The most distinctive residue of this site was a lysine on a target helix, which met both a matching and a clashing charge. In the starting binder, one CDR3 glutamate formed a salt bridge with it, while a CDR3 arginine sat close by carrying the same positive charge. The target is a PPC domain-containing protein from Hyphomicrobiales, and the binder is a nanobody. All structures and binding outcomes described here are computed predictions, not measurements.

Target: MKSKQLATSGDRAFVLVLDSGDEVLQSIKAFARDNRILAGRFTGLGAFSSVVLGFYDFETKDYHRIPIDEQVEVASFVDNIATTDEEVSIHPHMVVAKRDGSAFGGHVLEGRVHPTLEVLIEDAPAHLRRVRDKETGLPMLKV

Starting binder: QVQLQESGGGLVQPGGSLRLSCAASGTKLKNRFFGWYRQAPGKERELVASILYRGTTKYAESVEGRFTISRDNVKNTLYLQMNSLKPEDTAMYYCRDEYLGSWGQGTQVTVSS

Modelled complex:
Amino acid sequence: MKSKQLATSGDRAFVLVLDSGDEVLQSIKAFARDNRILAGRFTGLGAFSSVVLGFYDFETKDYHRIPIDEQVEVASFVDNIATTDEEVSIHPHMVVAKRDGSAFGGHVLEGRVHPTLEVLIEDAPAHLRRVRDKETGLPMLKV
Amino acid sequence: QVQLQESGGGLVQPGGSLRLSCAASGTKLKNRFFGWYRQAPGKERELVASILYRGTTKYAESVEGRFTISRDNVKNTLYLQMNSLKPEDTAMYYCRDEYLGSWGQGTQVTVSS
């Protein structure tokens, strides 16, 4: 995994390049934690050899899991970086496309990069906090 | 309501082993993104190990080869096997559900030099 800081003044911005075999959640979370990104957003483009997408079920308060164990292209990959209980918290959502262009979307539960994923991260000089919502069990932004 | 409860900490001599447990209630542990963190006195909380849906694991460089994260979906319990313990491993250890942001109460590990 490689990175470069893009902004020379003002709010920090980064490009993060994940390598083949990297796991997307562990990699982005580690980068955000190491660089103390407490408020921000990212977008990404690239490909995966496999992903697991999720759909939150309000009745079970658990994710329905959608594994896709084949080469996929990223059509959309976005997040708003914050903290939950003072630790970095990411909840990325993604749309991926198969060879025939059929598309699948959801919360990202896991992703194996292949051959590369580029992620643009914009840091803000702020601290965003998520607080667990009693009724849904989900961490929600407190603004 | 999600609750996480750590156990298995204690006092151990250098070179010894401990297995920490994190029992989950109010949620199913089944193949979620979880982490073990530790906090030594006067230091920031640090990520020690993590495990994802398909069992992909990652370790802090300081513990790689000595610690192993695992889970038992039947018992709804996350584990941290800690071998070859060093005085530097002395800390309060916490488990965390990385998607929901829930923390346990912590269990103390003390490695006497």

Residues are counted straight along each chain, so nanobody numbers may differ from antibody schemes. The lysine is the target's K29, paired with binder E98 and crowded by binder R96. Elsewhere, binder R54 formed a salt bridge with target D69, binder R32 did the same with target D62, and binder F33 lay against target L25, Q26 and K29. Each variant below was compared with the running best, which at first was this starting binder.

## Variant 1: N31Y

N31Y, in CDR1, replaced a modest polar side chain with a large aromatic one. The calculation strongly disfavored it, and the starting binder remained the running best. Binder N31 had made only slight contact with target R65, so little was there to lose. For Y31 the model gave no placement reliable enough to read contacts from. A likely reason is size: the bulkier ring may not have been accommodated there.

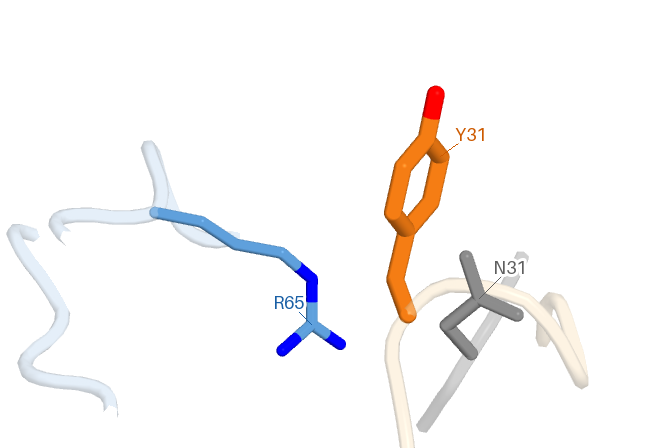
Close-up of N31Y, with the old side chain in gray, the new one in orange and the target's R65 in blue. Dashes in these pictures mark polar contacts in a single prediction; the discussion ignores those that don't recur across predictions.

## Variant 2: F33Y+G101D

This variant joined a CDR1 mutation, F33Y, which added a hydroxyl to an aromatic ring, to a CDR3 mutation, G101D, which put an acid where there had been no side chain. Together they were predicted to be advantageous, by a plain margin, and the pair became the running best.

Binder G101 had only grazed target T84 and D85. D101 hydrogen-bonded to target T84, S89 and H91 and also lay against T84 and P139. Y33 kept its contact with target L25 but no longer touched Q26 or K29. There were losses elsewhere too: binder R32 gave up its hydrogen bond to the backbone of target K61, L52 its contact with E110, and T56 its contact with E23. The new polar contacts of D101 probably helped, since glycine has no side chain to offer them, but the two mutations were not separated, so neither can be given the credit.

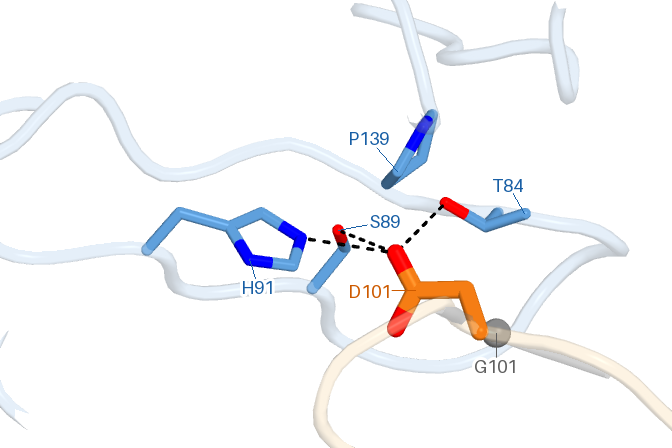
Close-up of G101D, with the target's T84, S89, H91 and P139.

## Variant 3: S50L

S50L, in CDR2, exchanged a small polar side chain for a larger, greasy one. It was predicted to be severely damaging, and the running best kept its serine. Binder S50 had hydrogen-bonded to target Q26, which leucine's side chain cannot do. No dependable pose emerged for L50, so its own contacts are unknown. Size offers one plausible reason: this position may have had little room for anything larger than serine.

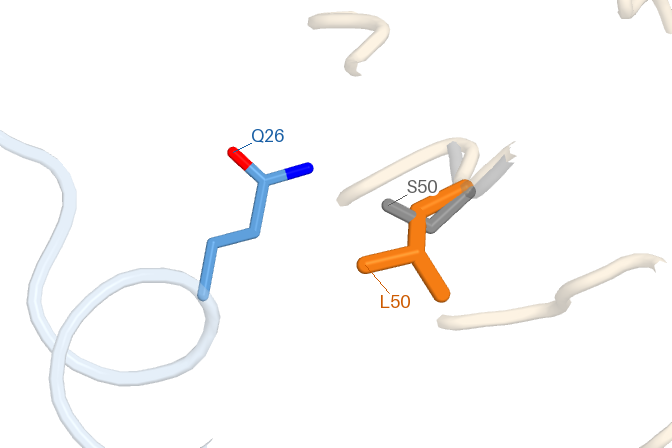
Close-up of S50L, laid onto the earlier design's pose, with the target's Q26.

## Variant 4: K30I+Y53F

K30I removed a positive charge from CDR1, and Y53F removed a hydroxyl from CDR2. The combination was strongly disfavored by the calculation, and neither mutation was carried forward. Binder K30 had been at the fringe of the interface, near target R65, whereas Y53 had lain against target V52, R65 and E110. The modelled variant had no trustworthy pose. The earlier contacts do not explain so large a drop: losing a lysine near an arginine might even have eased a like-charge pairing, and phenylalanine keeps the aromatic ring. Which mutation did the harm stayed open.

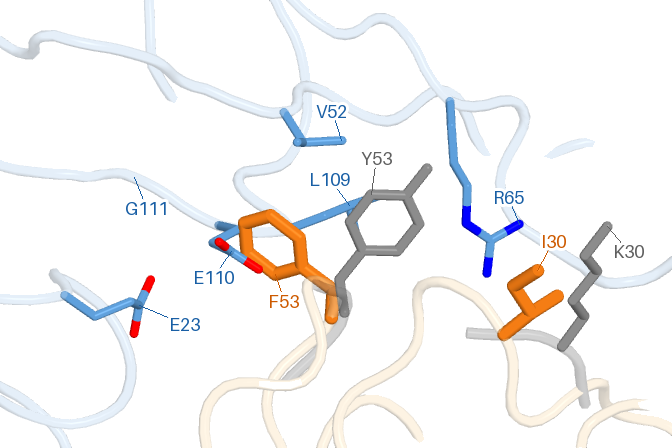
Close-up of Y53F and K30I, laid onto the earlier design's pose, with the target's E23, V52, R65, L109, E110 and G111.

## Variant 5: L52K+Y53F

Here Y53F came with L52K, a second CDR2 mutation, which put a charged side chain in place of a greasy one. The calculation again came out far below the running best, which did not change. Binder L52 had packed against target E23 and Q26, and Y53 against V52, R65 and E110. On charge alone, a lysine near E23 might have looked promising, yet the model settled on no convincing arrangement. Perhaps the position depended on leucine's nonpolar character, but with two mutations present that is only a suggestion.

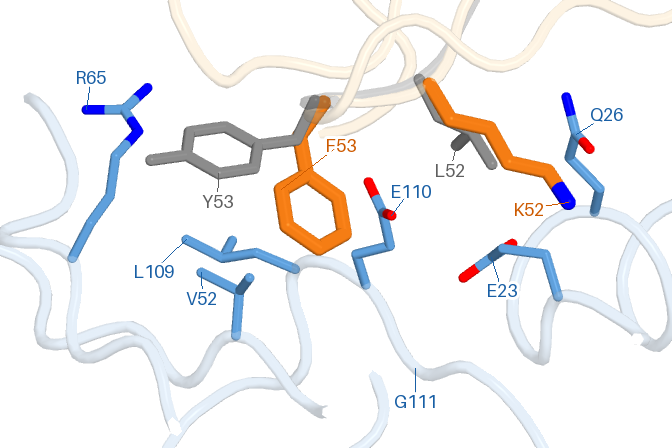
Close-up of Y53F and L52K, laid onto the earlier design's pose, with the target's E23, Q26, V52, R65, L109, E110 and G111.

## Variant 6: E98R

E98R reversed a charge in CDR3, from negative to positive. The prediction was heavily damaging, so E98 stayed in the running best. This was the binder residue whose salt bridge held target K29. The variant had no reliable pose, but the charges suggest a simple reason: arginine and lysine are both positive, so an attraction would have become a repulsion. As the only mutation in the variant, E98R accounted for the whole drop.

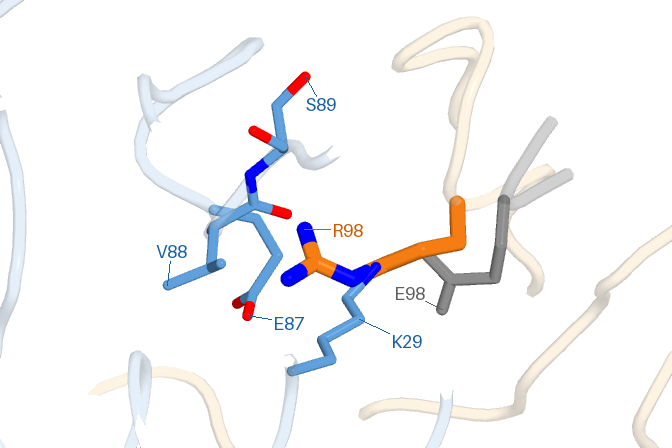
Close-up of E98R, laid onto the earlier design's pose, with the target's K29, E87, V88 and S89.

## Variant 7: S102K

S102K introduced a long, positively charged side chain near the end of CDR3. It too was strongly disfavored by the calculation, and the serine was retained. Binder S102 had made only a glancing contact with target R132 in the running best. K102 could not be placed with confidence. Like charge is again the likeliest reason, because the lysine would have been introduced beside an arginine.

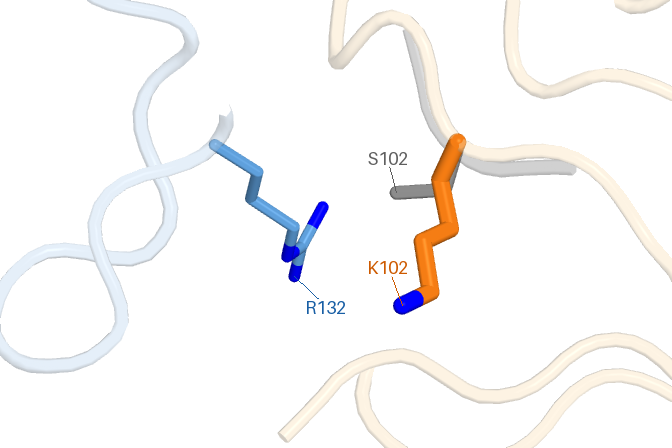
Close-up of S102K, laid onto the earlier design's pose, with the target's R132.

## Variant 8: Y33H

Y33H kept an aromatic ring in CDR1 but made it smaller and more polar. That was predicted to be very damaging, and Y33 remained in place. The tyrosine had lain against target L25, a greasy residue. Histidine had no dependable modelled position. It may have been a poorer partner for L25 because it offers less nonpolar surface than tyrosine.

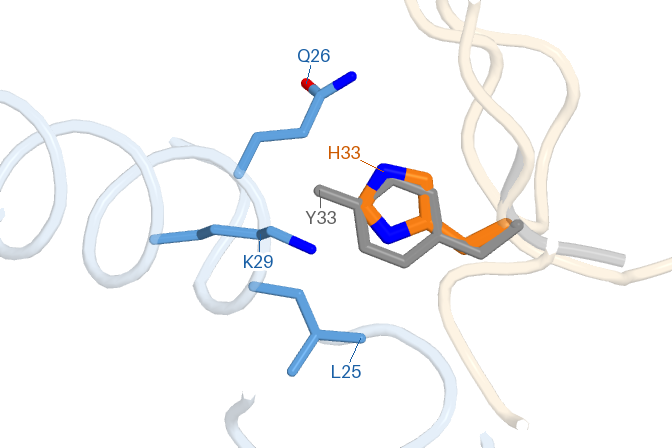
Close-up of Y33H, laid onto the earlier design's pose, with the target's L25, Q26 and K29.

## Variant 9: Y33N+S50E

Y33N replaced the CDR1 tyrosine with a smaller polar side chain, while S50E put a longer, negatively charged one into CDR2. The pair fell far behind the running best in the calculation and was dropped. It put at risk both the contact of binder Y33 with target L25 and the hydrogen bond of binder S50 to target Q26, and no confident arrangement replaced them. Asparagine has no ring to lay against L25, which may be part of the reason, but the share due to each mutation cannot be told.

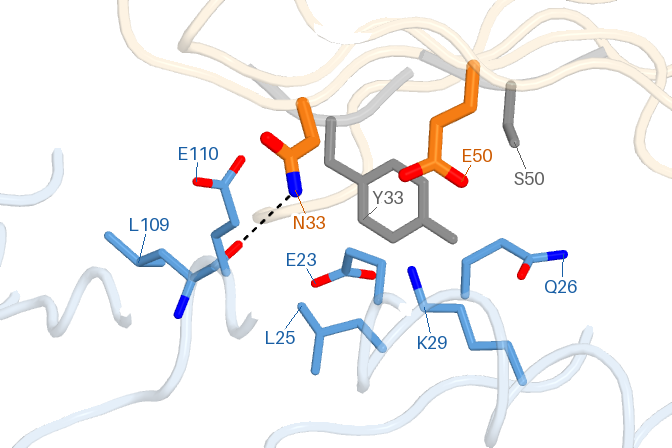
Close-up of Y33N and S50E, with the target's E23, L25, Q26, K29, L109 and E110.

## Variant 10: Y33R

Y33R put a long, positively charged side chain at the same CDR1 position. The calculation disfavored it by a wide margin, leaving Y33 in the running best. Once more the contact at stake was the one with target L25, and once more the variant yielded no pose worth interpreting. Arginine has length but no aromatic ring, and its charge is a weak match for a greasy leucine, which probably counted against it.

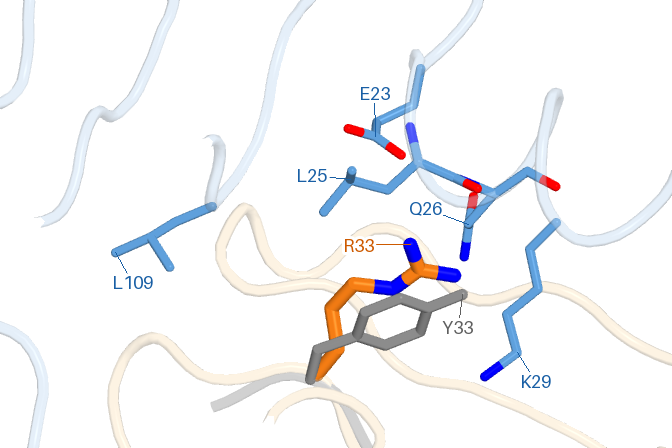
Close-up of Y33R, laid onto the earlier design's pose, with the target's E23, L25, Q26, K29 and L109.

## Variant 11: S50H+Y99F

S50H enlarged the CDR2 serine to a histidine, and Y99F stripped the hydroxyl from a CDR3 tyrosine. Together they were predicted to be severely damaging, and both original residues were kept. Binder Y99 had packed against target Y63 and L109, and its side chain had hydrogen-bonded to the backbone of L109. Binder S50 had hydrogen-bonded to target Q26. The variant's pose was too uncertain to show what survived. Phenylalanine could not have made the side-chain hydrogen bond to L109, a probable cost, though S50H may have contributed as much or more.

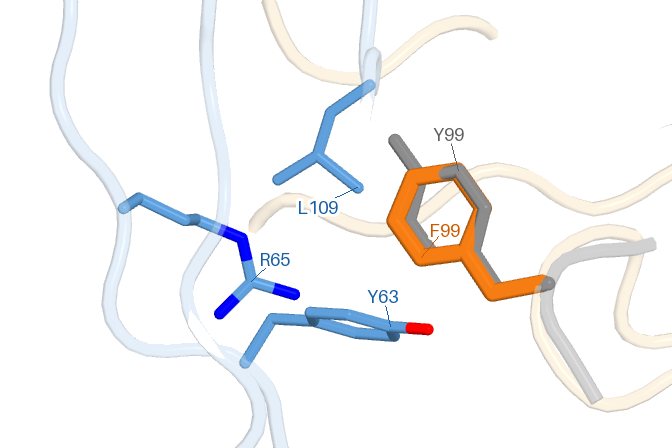
Close-up of Y99F, with the target's Y63, R65 and L109.

## Variant 12: R54Y

R54Y traded a positive charge in CDR2 for an aromatic ring. It was strongly disfavored by the calculation, and the arginine stayed. Binder R54 had formed a salt bridge with target D69, packed against E110 and made a hydrogen bond to E110 through its own backbone. No reliable pose was found for Y54. The lost charge is the likely reason, since tyrosine cannot form a salt bridge with the acidic D69.

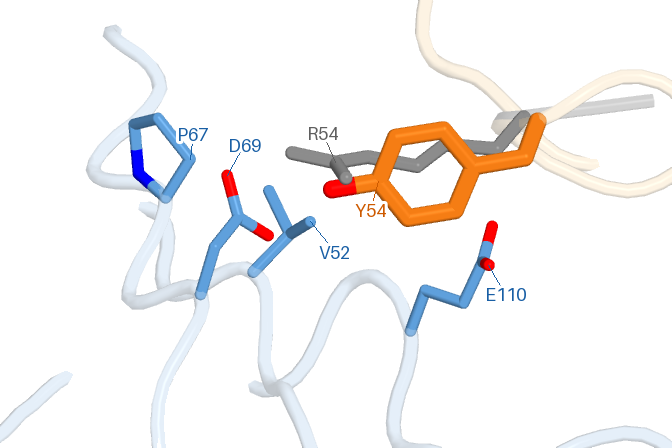
Close-up of R54Y, laid onto the earlier design's pose, with the target's V52, P67, D69 and E110.

## Variant 13: D101E

D101E lengthened the CDR3 acid slightly and kept its negative charge. The mutation was predicted to be highly advantageous, and E101 entered the running best.

Like D101, E101 hydrogen-bonded to target T84, S89 and H91. Its packing, once limited to T84 and P139, now also took in S89 and H91, and its backbone gained a hydrogen bond to R132. Elsewhere, binder T27 gained a hydrogen bond to target D62, Y37 one to R33, and Y33 a contact with Q26. In exchange, the backbone hydrogen bonds of binder R45 to R33 and of R54 to E110 disappeared, as did that of the S50 side chain to Q26. The extra length probably let the acid touch more of the target without giving up its polar contacts.

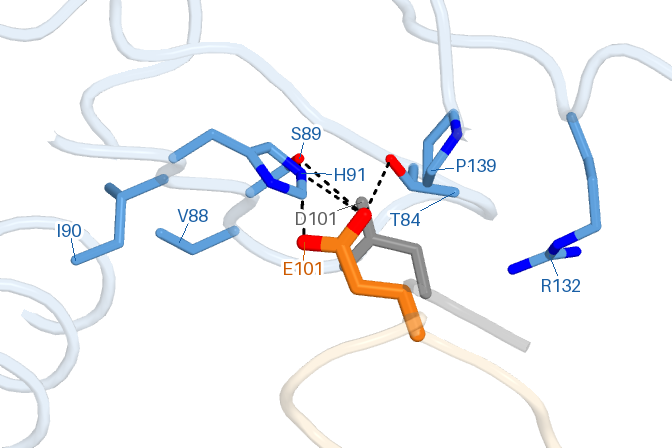
Close-up of D101E, with the target's T84, V88, S89, I90, H91, R132 and P139.

## Variant 14: L52S+R96G

L52S shrank a greasy CDR2 side chain to a small polar one, and R96G removed a CDR3 side chain altogether. The calculation placed the pair far below the running best, so neither was adopted. Binder L52 had packed against target E23 and Q26. Binder R96 had lain against E87 while sitting near the like-charged K29. With no confident pose, the effects could not be divided. Serine offers much less nonpolar surface than leucine, a plausible part of the loss. Removing R96 would also have relieved a like-charge pairing, but any such gain did not rescue the variant.

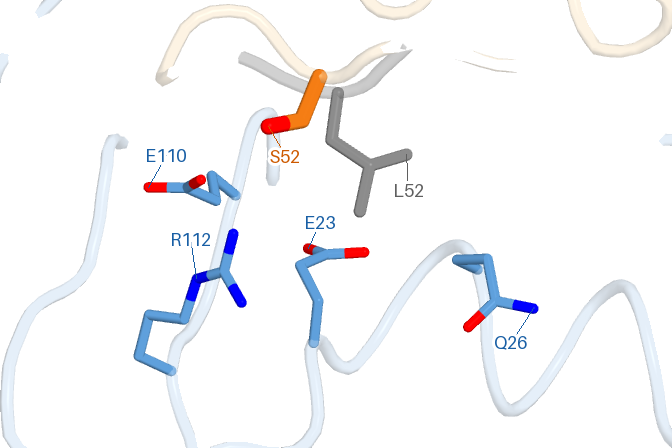
Close-up of L52S, laid onto the earlier design's pose, with the target's E23, Q26, E110 and R112.

## Variant 15: Y99V+S102E

Y99V replaced a CDR3 tyrosine with a smaller, greasy side chain, and S102E placed an acid nearby. The combination was predicted to be badly damaging, and the running best was unchanged.

This time the new contacts could be read. V99 still packed against target Y63 and L109 but lost the hydrogen bond to the L109 backbone, as valine has no hydroxyl. E102 gained packing and a salt bridge with R132, and binder S50 regained its hydrogen bond to Q26. Meanwhile, binder Y37 lost its hydrogen bond to R33, and R54 its salt bridge with E110. The losses may have outweighed the new salt bridge, but the contacts alone do not settle that.

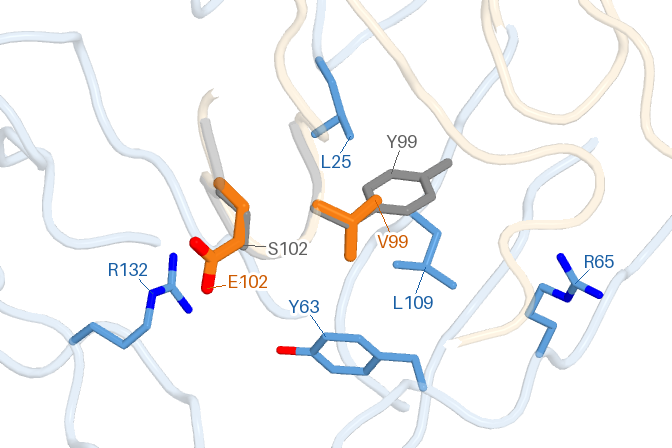
Close-up of Y99V and S102E, with the target's L25, Y63, R65, L109 and R132.

## The overall best

The overall best was the starting binder with F33Y and G101E, the latter reached by way of aspartate. It was predicted to be far better than the start.

Final binder: QVQLQESGGGLVQPGGSLRLSCAASGTKLKNRYFGWYRQAPGKERELVASILYRGTTKYAESVEGRFTISRDNVKNTLYLQMNSLKPEDTAMYYCRDEYLESWGQGTQVTVSS

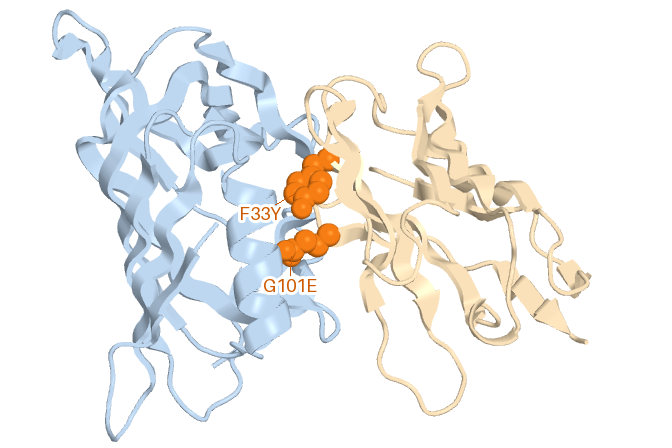
The whole final complex, with the target in pale blue, the binder in pale orange and the side chains that differ from the start as orange spheres.

## What this target wants from a binder

The predictions favored an acid at binder position 101, facing target T84, S89 and H91. Glutamate was strongly preferred to aspartate in a direct comparison, whereas the first step from glycine came with F33Y. They also favored keeping an acid at 98 for target K29 and an arginine at 54 for the acidic D69 and E110. Each of those two failed when its charge was reversed or removed.

Position 33 appeared to want a large aromatic side chain against target L25. Histidine and arginine each failed alone, and asparagine failed in a pair. Tyrosine was never compared with phenylalanine on its own.

Position 50 seemed to need something small. Leucine failed alone, while glutamate and histidine failed in pairs. The hydrogen bond to Q26 looked dispensable, since the best design lacked it. Tyrosine at 99, with its hydroxyl, and leucine at 52 also looked worth keeping, as did tyrosine at 53, but all the evidence there came from paired mutations.

What the predictions advised against was positive charge beside target K29 or R132, and a bulky ring at position 31. An acid at 102 did reach R132, but it was tried only alongside Y99V, so its own value remains unknown.